Client: The target is the RNase III domain of Ribonuclease 3 1 from Nostoc sp.: MYKLLMFRDDKLLRRALTHRSYVNENPEEGEHNERLEFLGDAILNFLSGEYLYRSHPDRGEDELTRRRSALVDEKQLAKFAIEVGLDFKMRLGKGAIRDGGYQNPNLLSSTFEAVIGAYYLDNN

The starting antibody Fv, with heavy (HC) and light (LC) chains each numbered sequentially, is: VH: QVQLVQSGAEVKKPGASVKVSCKASGYTFTNHDIHWVRQAPGQGLEWMGRIILLGAFTKYAPRLQDRVTMTRDTSTSTVYMELSSLRSEDTAVYYCARLLHPGEKGEPYWGQGTTVTVSS VL: DVVMTQSPLSLPVTLGQPASISCKSSQSLVNLNGINGLNWFQQRPGQSPRRLIYEASNRASGVPDRFSGSGSGTDFTLKISRVEAEDVGVYYCMQLLQAPLTFGQGTRLEIK

In silico complex, binder last:
């Protein structure tokens, strides 16, 4: 199991995996993962920016910005999500499943960001 | 009617590669993963990996990840599995399958199987 | 990897008698929705696998009601209430909780 999925607070991991479509169909579930996605997006941009700054001291801001964008773009984050196995763990509403949600790069990338946000909270 | 139709039997020598095709019909091709599962003679089933067809995202079994490649051609609704550096223990029937995630409605479907024989 | 262990591996049964196959997983198969990611497949001689049971206990479409699945977590059972000649084949449990997807070793059911 990937360390990214090893939580002390399992409720936090569950929230990170819970898409809005699931909550819409199960109102008692509580909060979906969008606030965690917001946090995770900020964390990924910071860490990737820090990495690029330190690793490429000879490169200008415009190139660093292009490289950072490629590191955290939707396709790349969806690839990470699949590597970690989030397509098997996402909690989606029935409508989203019918529409191919487990194969949807937007949902995969958003869930990865949410897991990053949740992992940060679980470890601080 | 959902169908998964695979390419015909292959005989290969050790060290060669094999590429098996799986043509899907009767459903929206990109809405489902395609998995590959093999079965050596007299043995059980072994999952090899799967491909998510909308973006060609793959996940392979760790034992095989250095030798297996899965691709697709959306214009022909066809998935391919290529296994390189073949060994005699790769002799098996290879299945493509449309499996379901937990909570997904519908039925799984399996191809008819493709026999690959690796012998010197 | 999730290890799936079936017993027995060979199951000779008299026609009309019940049969029971056990499947144990090395970790819980209950996902965060409370669903057991456990399927049972039947493979008749010379054929592709056919799903019998999904989510541990739900009978797949077209499967006779003599087949039933039970269990949760790590311990699962497939039962055939009255074995018929057409039931000859190998039965596999498979976990769908995480990649790599893994199967039990198979249980060969034969008429004695």

Consultant: All the structures and effects we discuss are a model's predictions, plausible but untested by experiment.

Client: What does HC K59F do in CDR-H2?

Consultant: Predicted binding is about the same. The lysine makes a salt bridge to target E83 and a hydrogen bond to its backbone, whereas phenylalanine only grazes target I82. New contacts elsewhere, including a hydrogen bond from HC H101 to target D87, may compensate. The starting design remains the template, our best so far.

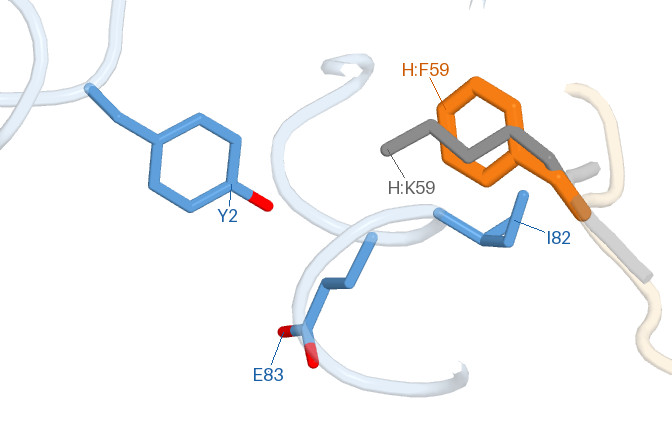
HC K59F near target I82 and E83, with the old side chain gray, the new one orange and target residues blue. Only one of the repeated predictions is pictured each time, with dashes for its possible hydrogen bonds; the text counts only contacts that most of the models share.

Client: What about HC H101P, in CDR-H3?

Consultant: That is a large predicted loss, so the template stays. The histidine rests against target F88 and Y102, and with proline the model cannot place the binder reliably. Proline removes an aromatic ring and restricts the backbone; either could matter.

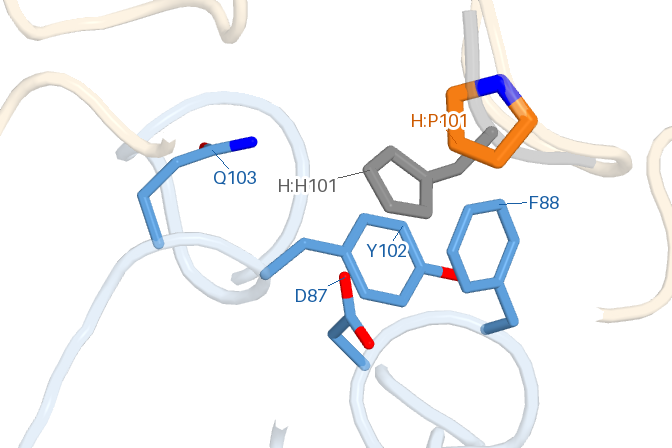
HC H101P, laid onto the template's pose, with target D87, F88, Y102 and Q103.

Client: And HC H101V?

Consultant: Predicted binding is weaker, though less drastically, and the histidine stays. The pose is again uncertain, so I can only infer that a short, branched side chain cannot reach target F88 and Y102 as histidine does.

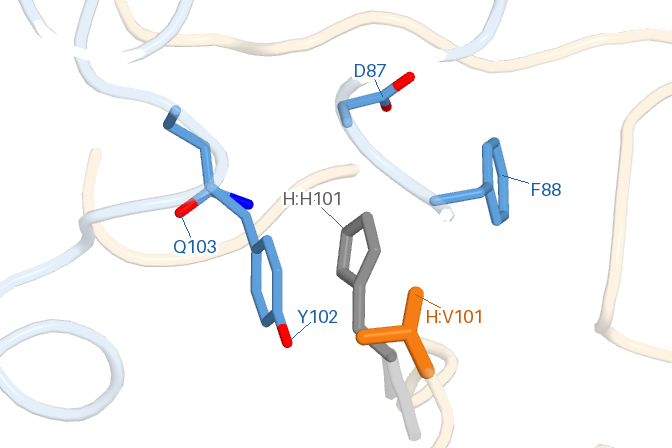
HC H101V, superimposed on the template's pose, beside target D87, F88 and Y102.

Client: Suppose HC N31W in CDR-H1 comes with HC R50K in CDR-H2.

Consultant: The calculation disfavors the pair, and neither is kept. In the template, HC N31 brushes target R98, G100 and Q103, while HC R50 forms a salt bridge with target D87. The mutant has no dependable pose. Tryptophan may be too bulky, or lysine may miss arginine's reach, but their effects cannot be separated.

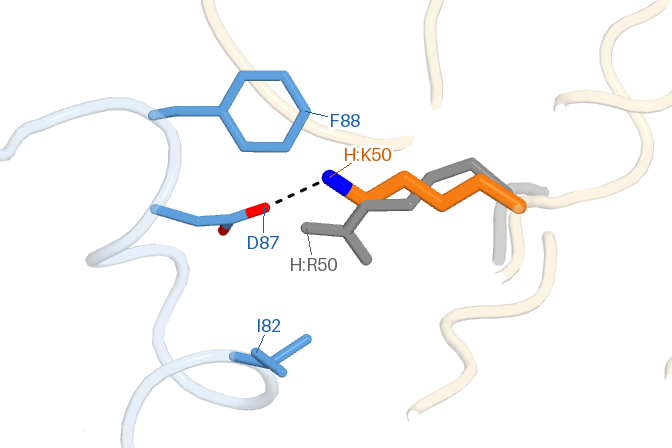
HC R50K with target I82, D87 and F88.

Client: How do HC L54G and HC P102K fare together?

Consultant: They leave predicted binding essentially level, and the template stands. In CDR-H2, glycine gives up leucine's packing against target P105 and just skims Q103. In CDR-H3, lysine keeps proline's hydrogen bond to target Y102. That bond uses the binder's backbone, which may explain why such a different side chain is tolerated.

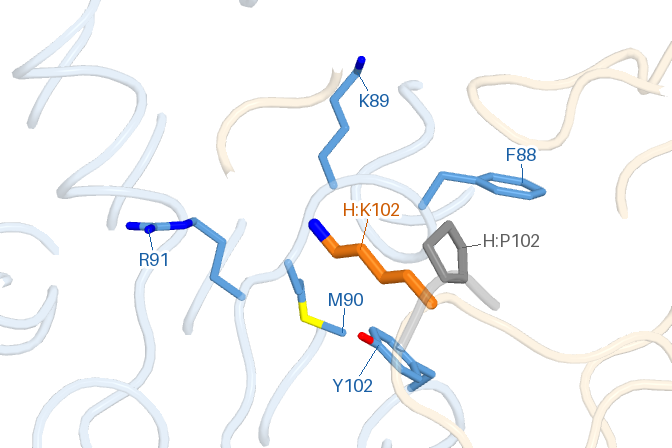
HC P102K with target F88, K89, R91 and Y102.

Client: What happens with HC H32F plus HC H101K?

Consultant: The calculation has no clear preference, so neither is carried forward. In CDR-H1, either residue at HC 32 makes only glancing contact with target Q103. HC K101 preserves histidine's packing against target F88 and Y102 and also lies against D87, suggesting that its long chain can stand in for the ring.

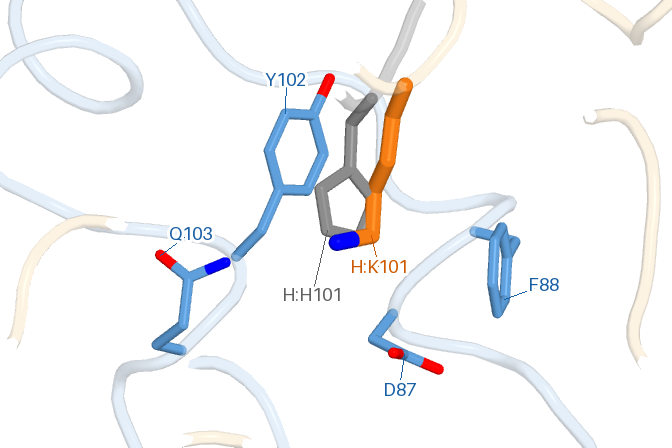
HC H101K among target D87, F88, Y102 and Q103.

Client: And HC F57L, in CDR-H2, with HC P102L?

Consultant: This mutant brings a predicted gain and becomes the template. The contacts do not readily explain it. HC F57 covers target K75, A78, K79, I82 and P105, while leucine retains only I82, and HC L102 loses the backbone hydrogen bond to target Y102. The HC K59 salt bridge goes too. New packing, including HC N31 on target G100 and LC A99 on target F88, hints that the binder settles differently.

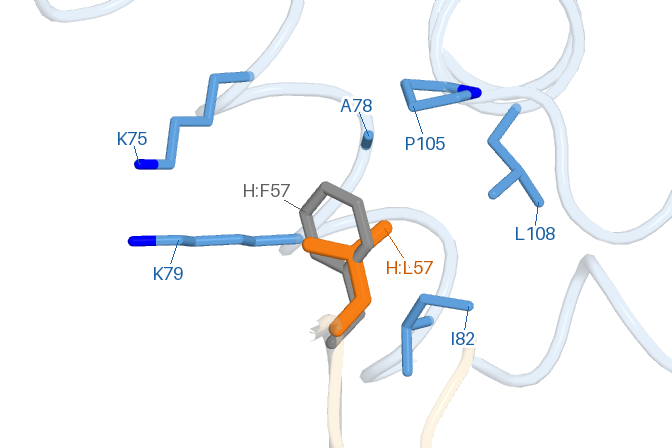
HC F57L with target K75, A78, K79, I82 and P105.

Client: What if HC L54A is paired with HC H101K?

Consultant: Predicted binding is stronger, and both mutations enter the template. Alanine loosens leucine's contact with target P105. HC H101 here hydrogen-bonds to the backbone of target D87 and leans on Y102; lysine packs against D87, F88 and Y102 and adds a salt bridge to D87. HC K59 also regains its bridge to target E83. A hydrocarbon stem with a positive tip plausibly suits this aromatic and acidic patch, but lysine's earlier pairing is neutral, so it cannot take sole credit.

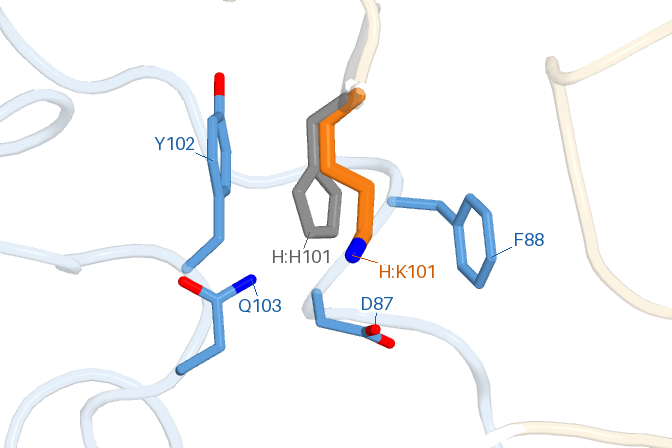
HC H101K beside target D87, F88, Y102 and Q103.

Client: How about HC D33N, in CDR-H1?

Consultant: It is strongly disfavored by the calculation, and the aspartate stays. HC D33 sits near target D87, so removing its charge might be expected to ease repulsion, yet the mutant finds no convincing pose. The contacts leave this unexplained. Perhaps the aspartate helps position the binder's nearby positive side chains.

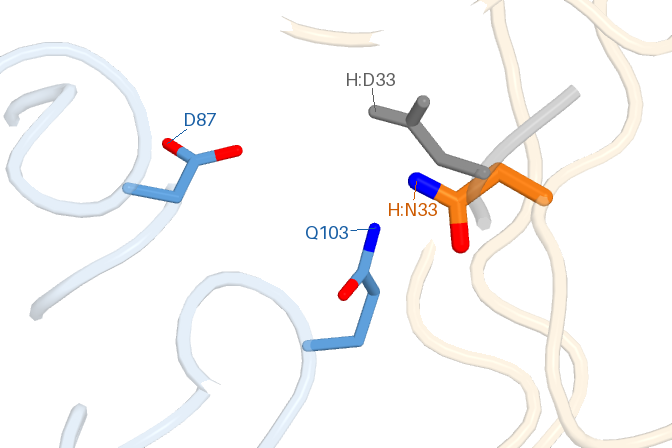
HC D33N with target D87 and Q103.

Client: What does HC L102M do?

Consultant: It gives a predicted gain and joins the template. Leucine hardly meets target Y102, whereas methionine restores the backbone hydrogen bond, and HC E104 now packs against that tyrosine too. Since proline and lysine also allow the bond, I infer an effect on how the loop sits rather than a need for sulfur.

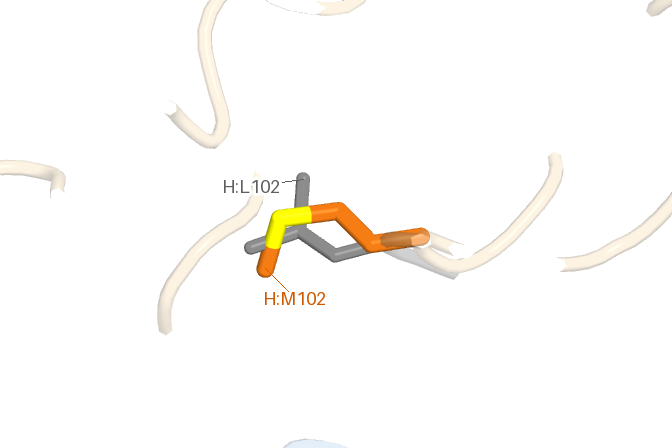
Close-up of HC L102M.

Client: And HC K101R together with LC L101T, in CDR-L3?

Consultant: Predicted binding is far weaker, so both are dropped. Arginine keeps the salt bridge to target D87 and adds a hydrogen bond to its backbone, but loses lysine's packing against target F88. The smaller, polar threonine also gives up most of leucine's contact with F88. Poorer coverage of that ring is a likely cause, even though LC L96 moves against it, but neither mutation can be blamed alone.

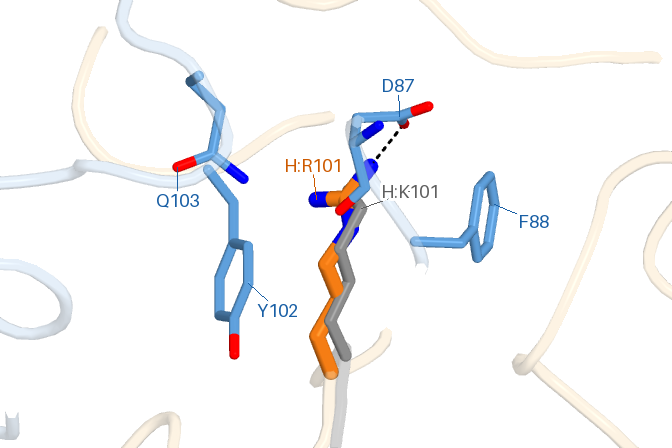
HC K101R with target D87, F88, Y102 and Q103.

Client: What about LC L96N, also in CDR-L3?

Consultant: The calculation favors it, making this mutant the template. Leucine and asparagine both sit at the fringe of target F88, so the contacts offer no explanation.

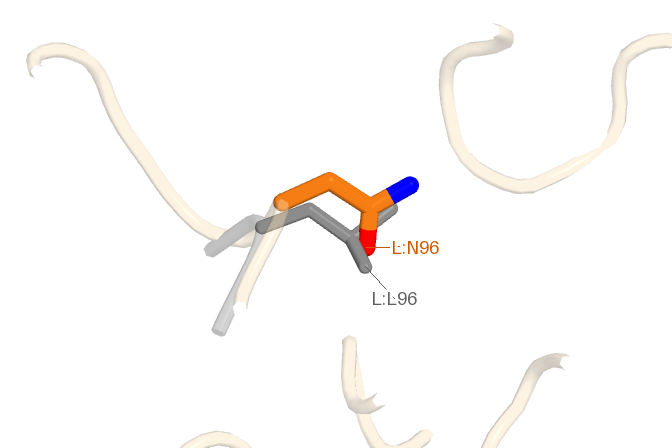
Close-up of LC L96N.

Client: How does HC N31K compare?

Consultant: There is no appreciable predicted change, and the asparagine stays. Packing shifts from target G100 to D99, with no salt bridge despite the opposite charges. It looks like an even trade.

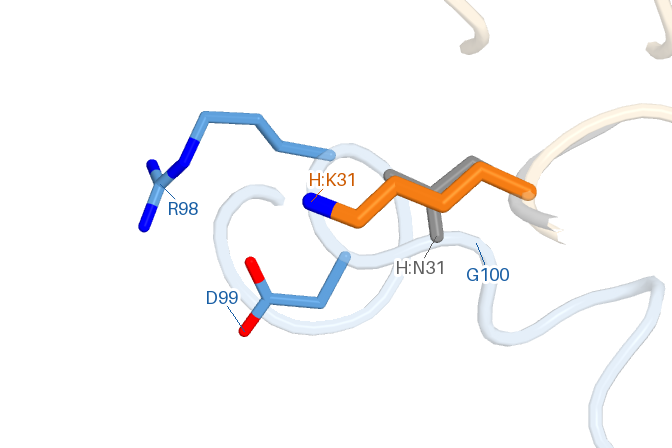
HC N31K near target R98, D99 and G100.

Client: What comes of HC I34M in CDR-H1 with HC L53P in CDR-H2?

Consultant: Together they yield a predicted gain, and the template takes both. Neither position contacts the target consistently, before or after. However, HC D33 and HC E104 gain hydrogen bonds to target Q103, while some packing by HC D33, R50 and I52 disappears. The pair may act indirectly by reshaping the loops.

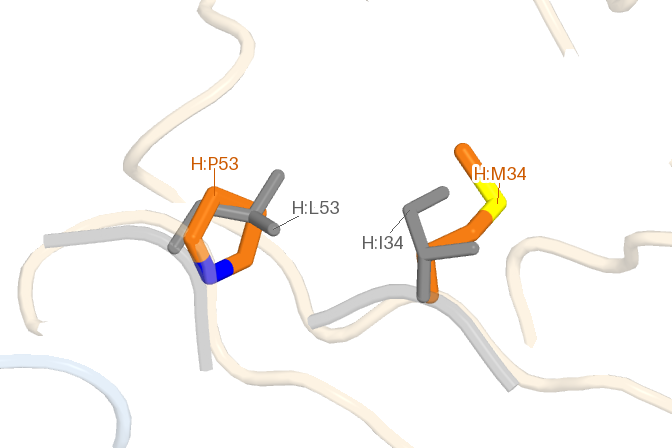
Close-up of HC I34M and HC L53P.

Client: And LC L97F, in CDR-L3?

Consultant: Predicted binding holds roughly steady, so the leucine remains. Both side chains only graze target F88, and the added ring apparently finds nothing to stack against.

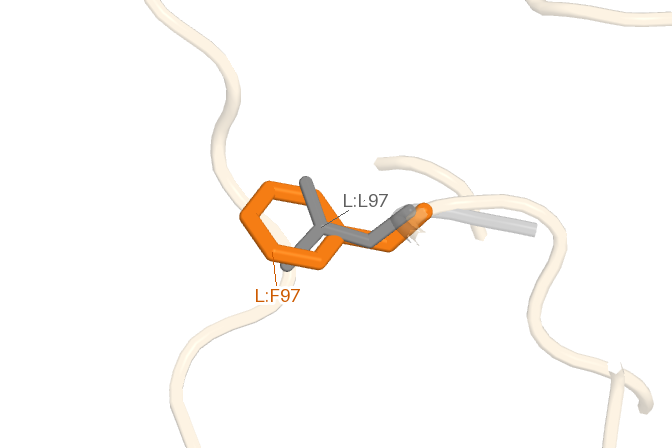
Close-up of LC L97F.

Client: Which design ranks best overall?

Consultant: The current template, carrying HC I34M, L53P, L54A, F57L, H101K and P102M, plus LC L96N. Its predicted binding is far stronger than the starting design's, and its interface is modelled with confidence.

Its sequence is: VH: QVQLVQSGAEVKKPGASVKVSCKASGYTFTNHDMHWVRQAPGQGLEWMGRIIPAGALTKYAPRLQDRVTMTRDTSTSTVYMELSSLRSEDTAVYYCARLLKMGEKGEPYWGQGTTVTVSS VL: DVVMTQSPLSLPVTLGQPASISCKSSQSLVNLNGINGLNWFQQRPGQSPRRLIYEASNRASGVPDRFSGSGSGTDFTLKISRVEAEDVGVYYCMQNLQAPLTFGQGTRLEIK

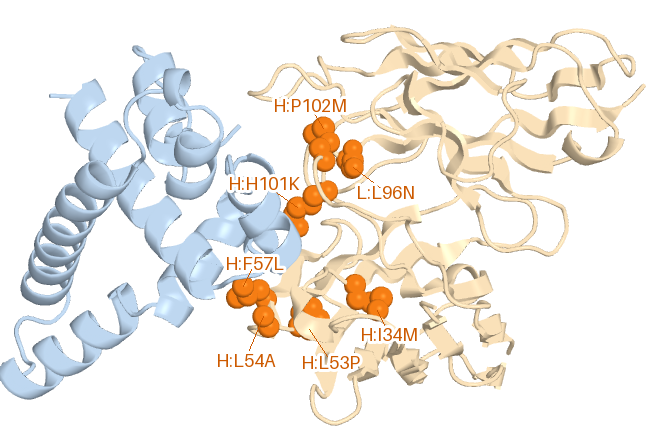
The final complex, with the target pale blue, the binder pale orange and side chains that differ from the start as orange spheres.

Client: So what does this target want from a binder?

Consultant: The predictions favor positive charge at target D87, supplied by HC R50 and K101, with nonpolar cover for target F88 from the HC K101 stem, LC A99 and LC L101. Target Y102 takes packing from HC K101 and E104 and a backbone hydrogen bond from HC 102, where methionine is preferred to leucine. Target Q103 finds hydrogen-bond partners in HC D33 and E104.

Around that center, the aliphatic HC I52 and L57 cover target I82, HC K59 bonds to the backbone of target E83, and LC L32 and the polar LC N33 together meet target R14, Y22 and R91. Positions with little direct contact also deserve attention: asparagine is favored at LC 96, as is HC M34 paired with P53.

The predictions argue against proline or valine at HC 101, asparagine at HC 33, and HC N31W combined with R50K. They also disfavor HC K101R with LC L101T, which suggests keeping target F88 well covered even when an extra hydrogen bond is on offer.